The target is an acetyltransferase from Enterococcus.

Target sequence: MEIREAKAEDLQQINLLFQTAKGVPTVKIKEYDLQNPTRISVVAEVKQSNGTPKLIAFGQAFQIDKTVGIRSGKLVEKVFIAIEEEEKVQTEFIKYWLLAAKKRKIADFFIDLL

Starting minibinder: GDVSLEEIIELYREARFDSEFKGYVRRPDGELVVIEAKPLSKKNKKGYQKVPSSLAPFIEKIFEKIKEEN

In silico complex, binder last:
Amino acid sequence: MEIREAKAEDLQQINLLFQTAKGVPTVKIKEYDLQNPTRISVVAEVKQSNGTPKLIAFGQAFQIDKTVGIRSGKLVEKVFIAIEEEEKVQTEFIKYWLLAAKKRKIADFFIDLL
Amino acid sequence: GDVSLEEIIELYREARFDSEFKGYVRRPDGELVVIEAKPLSKKNKKGYQKVPSSLAPFIEKIFEKIKEEN
């Protein structure tokens, strides 16, 4: 399982995750959602037996109230969807977002377990 | 399946944040905690503290706003 930044090429599989997990086609991720610099978008990818990559999860954390050049702002998990290995993937995504928060000098990270 | 507070604390320490970075977690029972970047010691055995009562309403509003957008 590889944890990596979501790319525009992932859009069809990302939207398929929502259809598969939610059973409805109403939630769509657009290219501009992935290109938004205040969003940290991540996917979990596995290799299938035939060597073809498959996405099993997608998530986004949102950066808000950030002031450039100083330690400030908040990183907030708002989107998480997984069709396999949900707990393991969620742990890996939180790790990814924590490292991104450190790199961006974000002051606070918010995780809701309720 | 949710990630446990202990796992989040371990991930926070692995990221090696300085003392100014704060991780806020709302536990499954609604308790608000803040994860300390400081090394574990006799005074910080858990790696987290309860959010001070003066800050709790403010932190709670942030979590409620996040939920409203879902």
């Amino acid at each position: 399982m590889e944890i990596r930044e979501a790319k525009a090429e992932d859009l069809q599989q990302i939207n398929l995750l929502f259809q598969t997990a939610k059973g409805v086609p109403t939630v769509k991720i657009k290219e501009y959602d992935l290109q938004n610099p205040t969003r940290i978008s991540v996917v979990a990818e596995v290799k299938q037996s035939n060597g073809t990559p498959k996405l099993i999860a997608f998530g986004q954390a949102f950066q808000i109230d950030k002031t450039v050049g100083i330690r400030s702002g908040k990183l907030v998990e708002k989107v998480f969807i997984a069709i396999e290995e949900e707990e393991k993937v969620q742990t890996e995504f939180i790790k990814y977002w924590l490292l991104a928060a450190k790199k961006r000098k974000i002051a606070d990270f918010f995780i809701d377990l309720l | 399946g949710d990630v446990s507070l202990e796992e989040i604390i371990e991930l926070y320490r692995e990221a090696r944040f300085d003392s100014e970075f704060k991780g806020y977690v709302r536990r499954p029972d609604g308790e608000l905690v803040v994860i300390e970047a400081k090394p574990l010691s006799k005074k910080n055995k858990k790696g987290y503290q309860k959010v001070p009562s003066s800050l709790a309403p403010f932190i709670e509003k942030i979590f409620e706003k996040i939920k409203e957008e879902n």

Every structure and every gain or loss described here is a computational estimate, not a measurement.

Would you expect lysine in place of the binder's Asp2, arginine in place of Lys22 and leucine in place of Arg27 to destabilise the complex?

No, it is likely stabilised greatly, and this variant becomes the template for further substitutions. Arg22 keeps the backbone pairing with target Ala107 and Phe109 and adds a salt bridge to target Asp108. Lys2 hydrogen-bonds to the backbone of target Leu113, whereas Asp2 hardly made contact. Either may contribute, while position 27 stays peripheral.

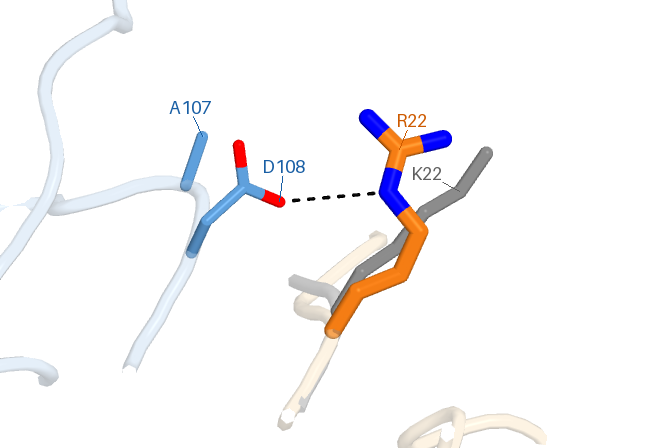
Arginine (orange) in place of Lys22 (gray), with target Ala107 and Asp108 (blue). These views use one predicted model apiece and draw its polar contacts as dashes; only those that persist from model to model count as bonds in the text.

Is the variant with tyrosine in place of Ile8, glutamate in place of Arg16 and glutamine in place of Arg26 worse at binding than the template?

Yes, it is predicted to be far worse, with no reliable bound arrangement. Tyrosine may crowd the space Ile8 fills against target Ile94 and Ile111, and glutamine cannot reproduce Arg26's salt bridge to target Asp112.

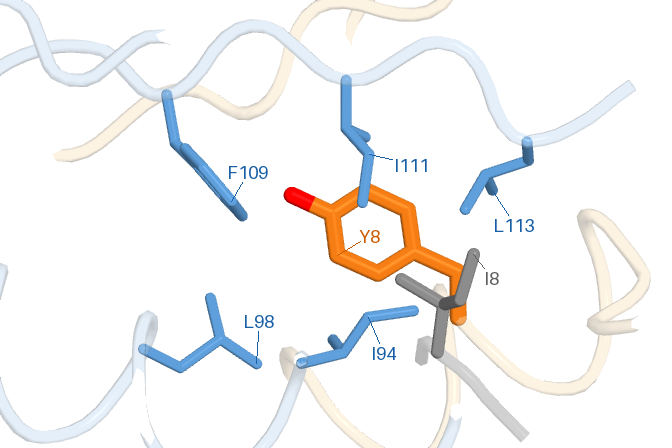
Tyrosine in place of Ile8, with target Ile94, Leu98 and Ile111.

Is isoleucine in place of Ser19, with serine in place of Arg26 and glutamate in place of Pro28, an upgrade?

No, a large predicted downgrade that leaves the binder's placement uncertain. In the template, Arg26 lies against target Asp112 and Leu114, and Pro28 against target Leu113. Removing a positive charge and adding a negative one near that aspartate is plausibly unfavorable.

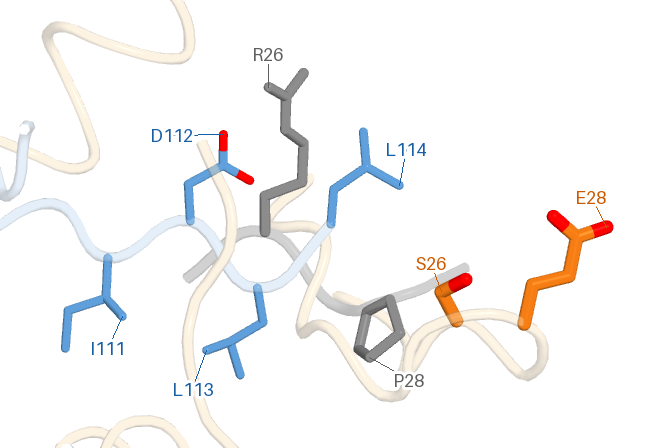
Serine in place of Arg26 and glutamate in place of Pro28, overlaid on the template's pose, with target Asp112 and Leu113.

Would alanine in place of Tyr12, glutamate in place of Ile62 and leucine in place of Ile66 destabilise the complex?

Yes, likely by a lot. Ala12 scarcely reaches target Leu98, which Tyr12 covered. Glu62 trades packing against target Lys74 for a salt bridge, and Leu66 still meets target Val76. Lost nonpolar contact may outweigh the new charge pair.

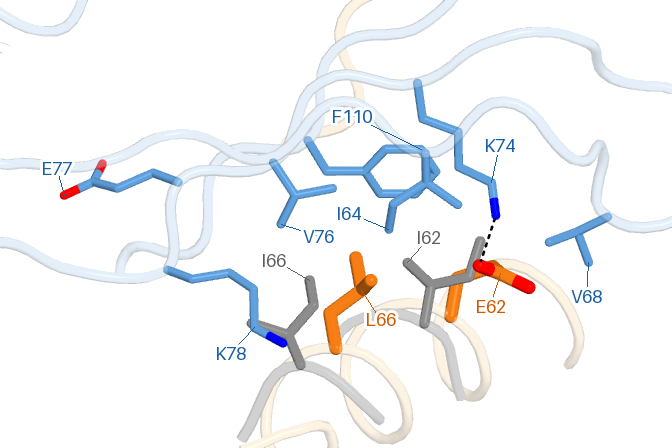
Leucine in place of Ile66 and glutamate in place of Ile62, with target Lys74, Val76 and Phe110.

Is binding worse with asparagine in place of Lys2 and phenylalanine in place of Leu27?

Yes, far worse in the prediction. Both new side chains rest on target Leu113, but Lys2's hydrogen bond to its backbone disappears, and binder Ile8 loses its packing against target Ile94 and Ile111. The new contacts apparently do not compensate.

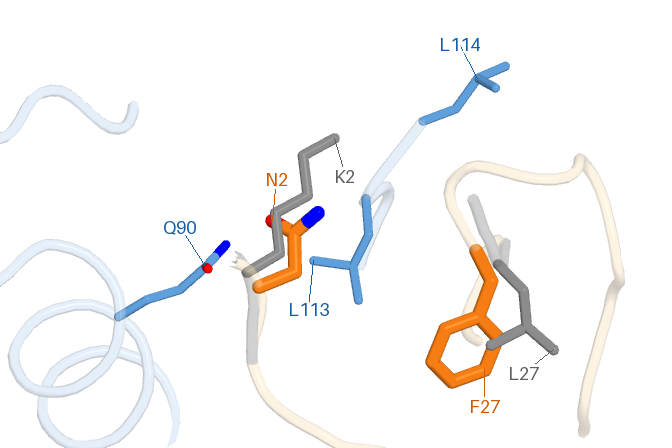
Asparagine in place of Lys2 and phenylalanine in place of Leu27, with target Gln90 and Leu113.

Is alanine in place of Leu11, with leucine in place of Tyr12, an upgrade?

No, a predicted downgrade. Leu11 spans Thr91, Ile94 and Lys95 on the target's helix, while alanine reaches only Lys95. Leu12 keeps contact with target Leu98. Thinner packing may explain this step, though binder Arg22 also loses its salt bridge as Glu14 gains one to target Lys95.

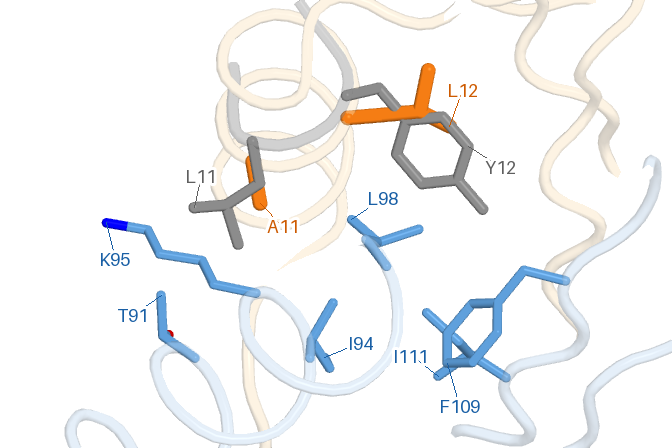
Alanine in place of Leu11 and leucine in place of Tyr12, with target Ile94, Lys95 and Leu98.

Would you expect tyrosine in place of Lys2, proline in place of Glu7 and asparagine in place of Arg26 to destabilise the complex?

Yes, it is likely destabilised severely. Asn26 preserves the strand pairing but offers target Asp112 a hydrogen bond instead of a salt bridge. Tyr2 gives up the bond to target Leu113. Proline may also distort the binder's first helix, where Leu11 loses target Thr91 and Ile94.

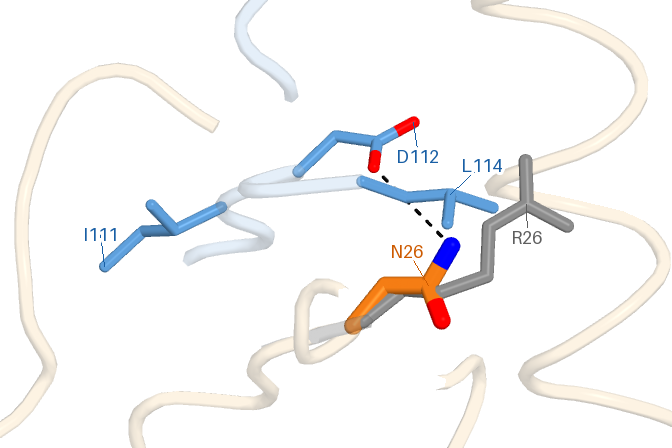
Asparagine in place of Arg26, with target Ile111, Asp112 and Leu114.

Does the variant with leucine in place of Glu7, serine in place of Phe17 and phenylalanine in place of Leu27 bind worse than the template?

Yes, its computed binding is much worse. Leu7 removes a like charge near target Glu87 and meets target Thr91, and Phe27 meets target Leu113. However, serine loses Phe17's hold on target Leu98 and Lys102, which may cost more.

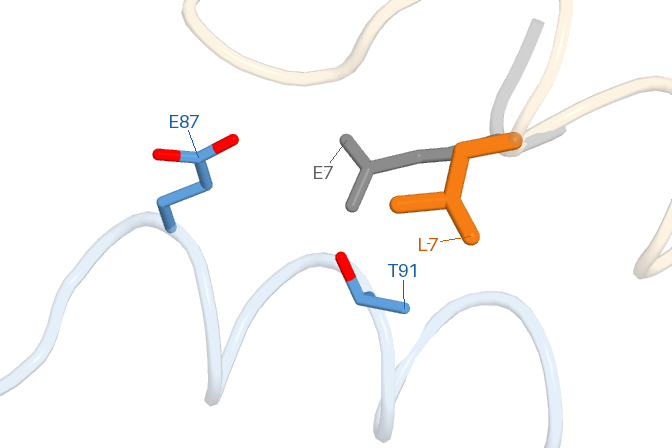
Leucine in place of Glu7, with target Glu87 and Thr91.

Do glutamate in place of Phe17, isoleucine in place of Ser19 and valine in place of Glu20 make an upgrade?

No, a steep predicted downgrade. Glu17 finds no lasting partner, binder Ala15 loses its backbone hydrogen bond to target Lys102, and the new nonpolar residues add almost no contact. A fresh salt bridge from binder Asp18 to that lysine seems a poor replacement for aromatic packing.

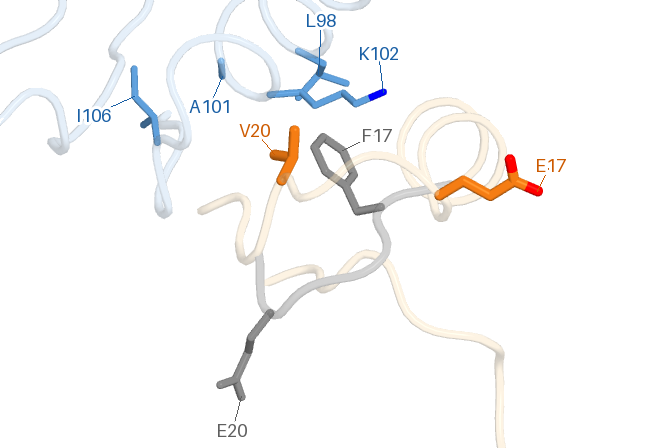
Glutamate in place of Phe17 and valine in place of Glu20, with the template overlaid on the new pose beside target Leu98 and Lys102.

Would alanine in place of Phe17, alanine in place of Ser19 and leucine in place of Arg22 destabilise the complex?

Yes, likely to a great degree, and no dependable docking emerges. Alanine lacks the ring that lay against target Leu98 and Lys102, and leucine has no charge for target Asp108, so both losses may matter.

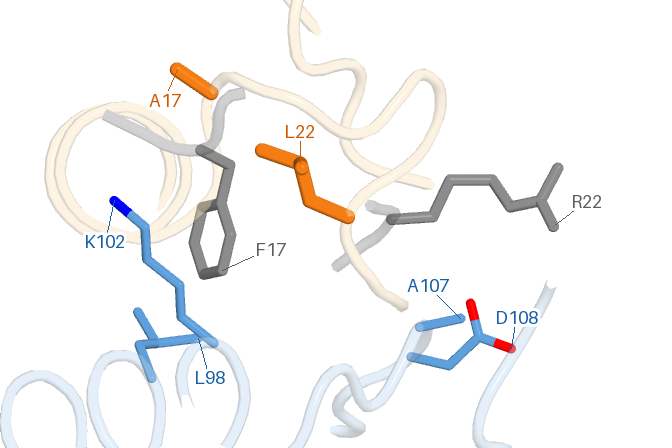
Leucine in place of Arg22 and alanine in place of Phe17, with target Leu98, Lys102 and Asp108.

Is binding worse with asparagine in place of Leu11, asparagine in place of Phe21 and valine in place of Ile62?

Yes, it is expected to be far worse, and the bound geometry is unresolved. The template's Phe21 nestles among target Leu98, Ala101, Ile106 and Phe109, while Leu11 covers target Ile94. Polar asparagines probably suit these greasy surfaces poorly.

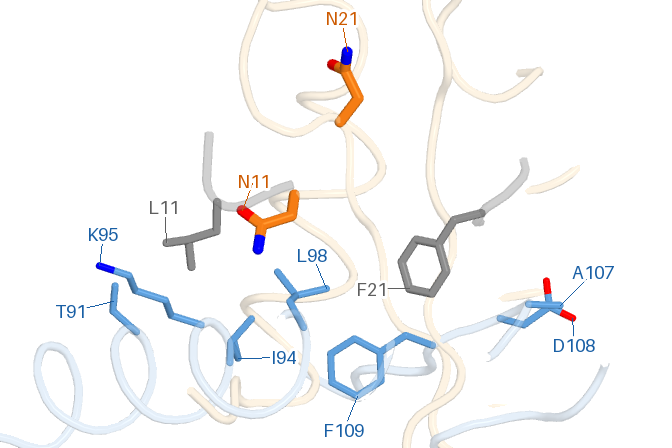
Asparagine in place of both Phe21 and Leu11, overlaid on the template's pose, with target Ile94, Leu98 and Phe109.

Is leucine in place of Ile8, with tyrosine in place of Phe21 and leucine in place of Arg22, an upgrade?

No, a modelled downgrade. Tyr21 meets target Lys105 but loses target Leu98, Ala101 and Phe109, perhaps because its hydroxyl resists burial. Leu22 retains the backbone pairing without the salt bridge. Leu8's added contact with target Leu113 does not appear to offset these changes.

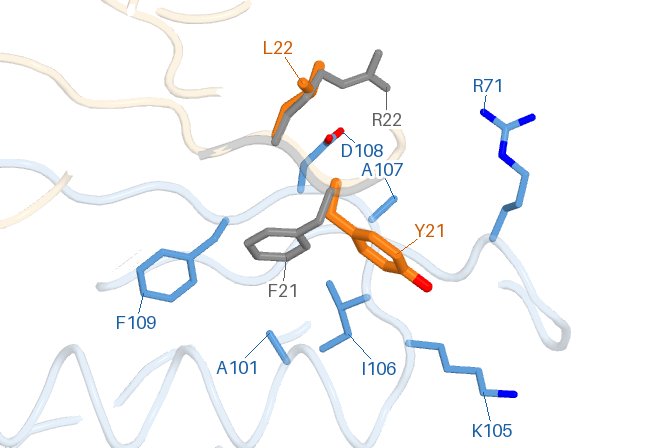
Tyrosine in place of Phe21 and leucine in place of Arg22, with target Lys105, Ile106 and Asp108.

Would you expect alanine in place of Arg22, valine in place of Arg26 and glutamine in place of Glu69 to destabilise the complex?

Yes, it is likely much less stable, and the binder cannot be placed with confidence. This step removes the arginines that pair with target Asp108 and Asp112, a plausible cause.

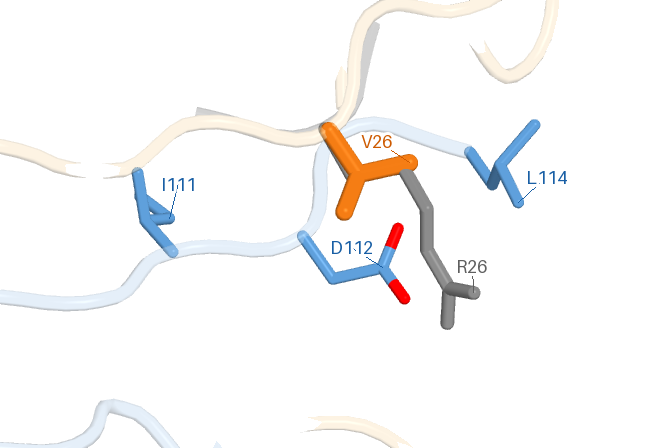
Valine in place of Arg26, with target Ile111, Asp112 and Leu114.

Is the variant with alanine in place of Ile8 and glycine in place of Arg16 worse at binding than the template?

No, it is predicted to be better, and becomes the new template. Ala8 only grazes target Ile111, where isoleucine packed, and Gly16 drops a marginal contact with target Lys102, so the local contacts do not explain the gain. The binder may settle differently: its Ala15 now meets target Leu98, and its Arg26 adds a backbone hydrogen bond to target Leu114.

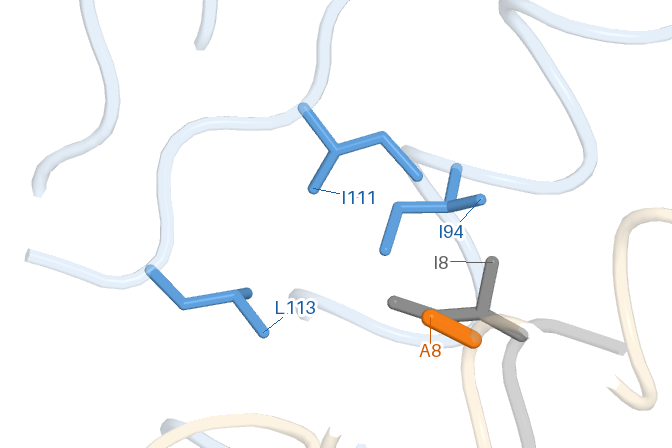
Alanine in place of Ile8, with target Ile94, Ile111 and Leu113.

Do isoleucine in place of Glu20, glycine in place of Phe63 and aspartate in place of Lys65 make an upgrade?

No, a large computed downgrade. Glycine abandons Phe63's packing against target Phe110, Ile111 and Asp112, and may loosen the binder's second helix. Binder Arg26 also loses its salt bridge. Positions 20 and 65 make little or no contact either way.

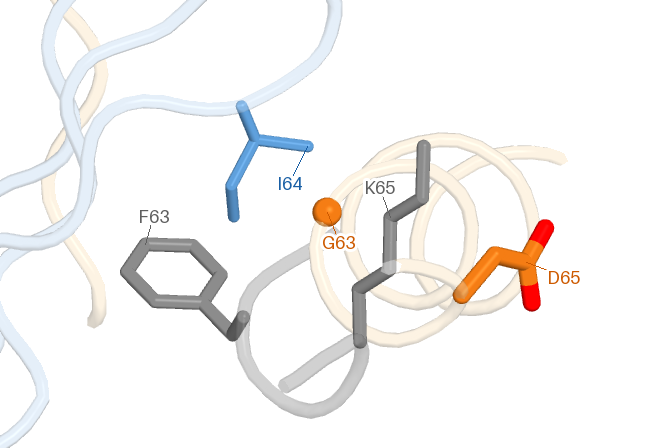
Glycine in place of Phe63 and aspartate in place of Lys65, with the template overlaid on the new pose beside target Ile64.

Would phenylalanine in place of Arg22, tryptophan in place of Lys65 and leucine in place of Ile66 destabilise the complex?

Yes, likely by a wide margin. Phe22 meets target Arg71 but forfeits the salt bridge to target Asp108. Trp65 reaches target Ile64, while Leu66 exchanges target Phe62 and Ile64 for Val76. The missing charge and the altered helix packing could each be responsible.

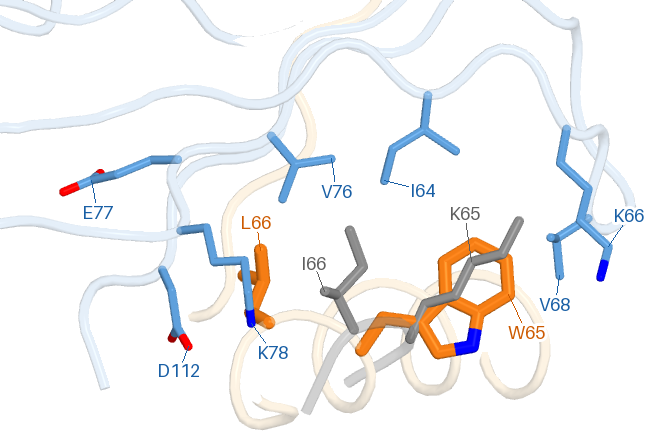
Leucine in place of Ile66 and tryptophan in place of Lys65, with the template overlaid on the new pose beside target Ile64, Val76 and Lys78.

The best design overall carries Lys2, Ala8, Gly16, Arg22 and Leu27, and is predicted to bind far better than the start.

Its sequence: GKVSLEEAIELYREAGFDSEFRGYVRLPDGELVVIEAKPLSKKNKKGYQKVPSSLAPFIEKIFEKIKEEN

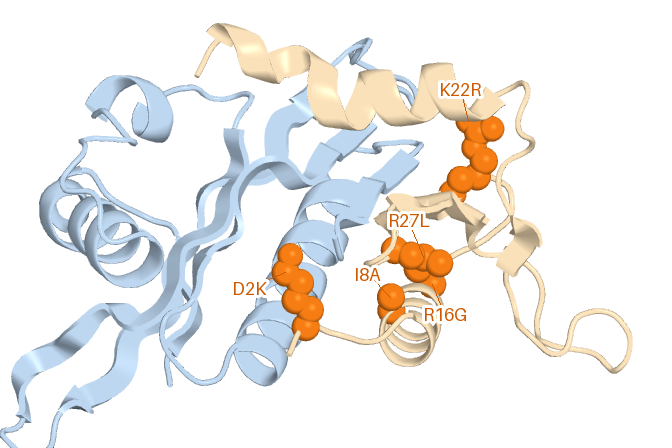
The final complex, with the target pale blue, the binder pale orange and side chains that differ from the start as orange spheres.

What does this target want from a binder?

The predictions favor a strand, binder positions 22 to 26, whose backbone pairs with the target from Ala107 to Leu114, with arginines at 22 and 26 facing target Asp108 and Asp112. Nonpolar side chains flank it. On one side, binder Val3, Leu11, Tyr12 and Phe21 cover the target's helix around Ile94 and Leu98. On the other, binder Ile59, Ile62 and Phe63 gather on target Phe110, with binder Ile66 extending the patch.

The predictions also favor lysine at binder position 2, the pairing of small residues at 8 and 16, and keeping Phe17, although it makes no steady contact in the final model. They disfavor removing either strand arginine, or putting small or polar residues at 11, 17, 21 or 63. Every step combines substitutions, so each single-position preference remains an inference.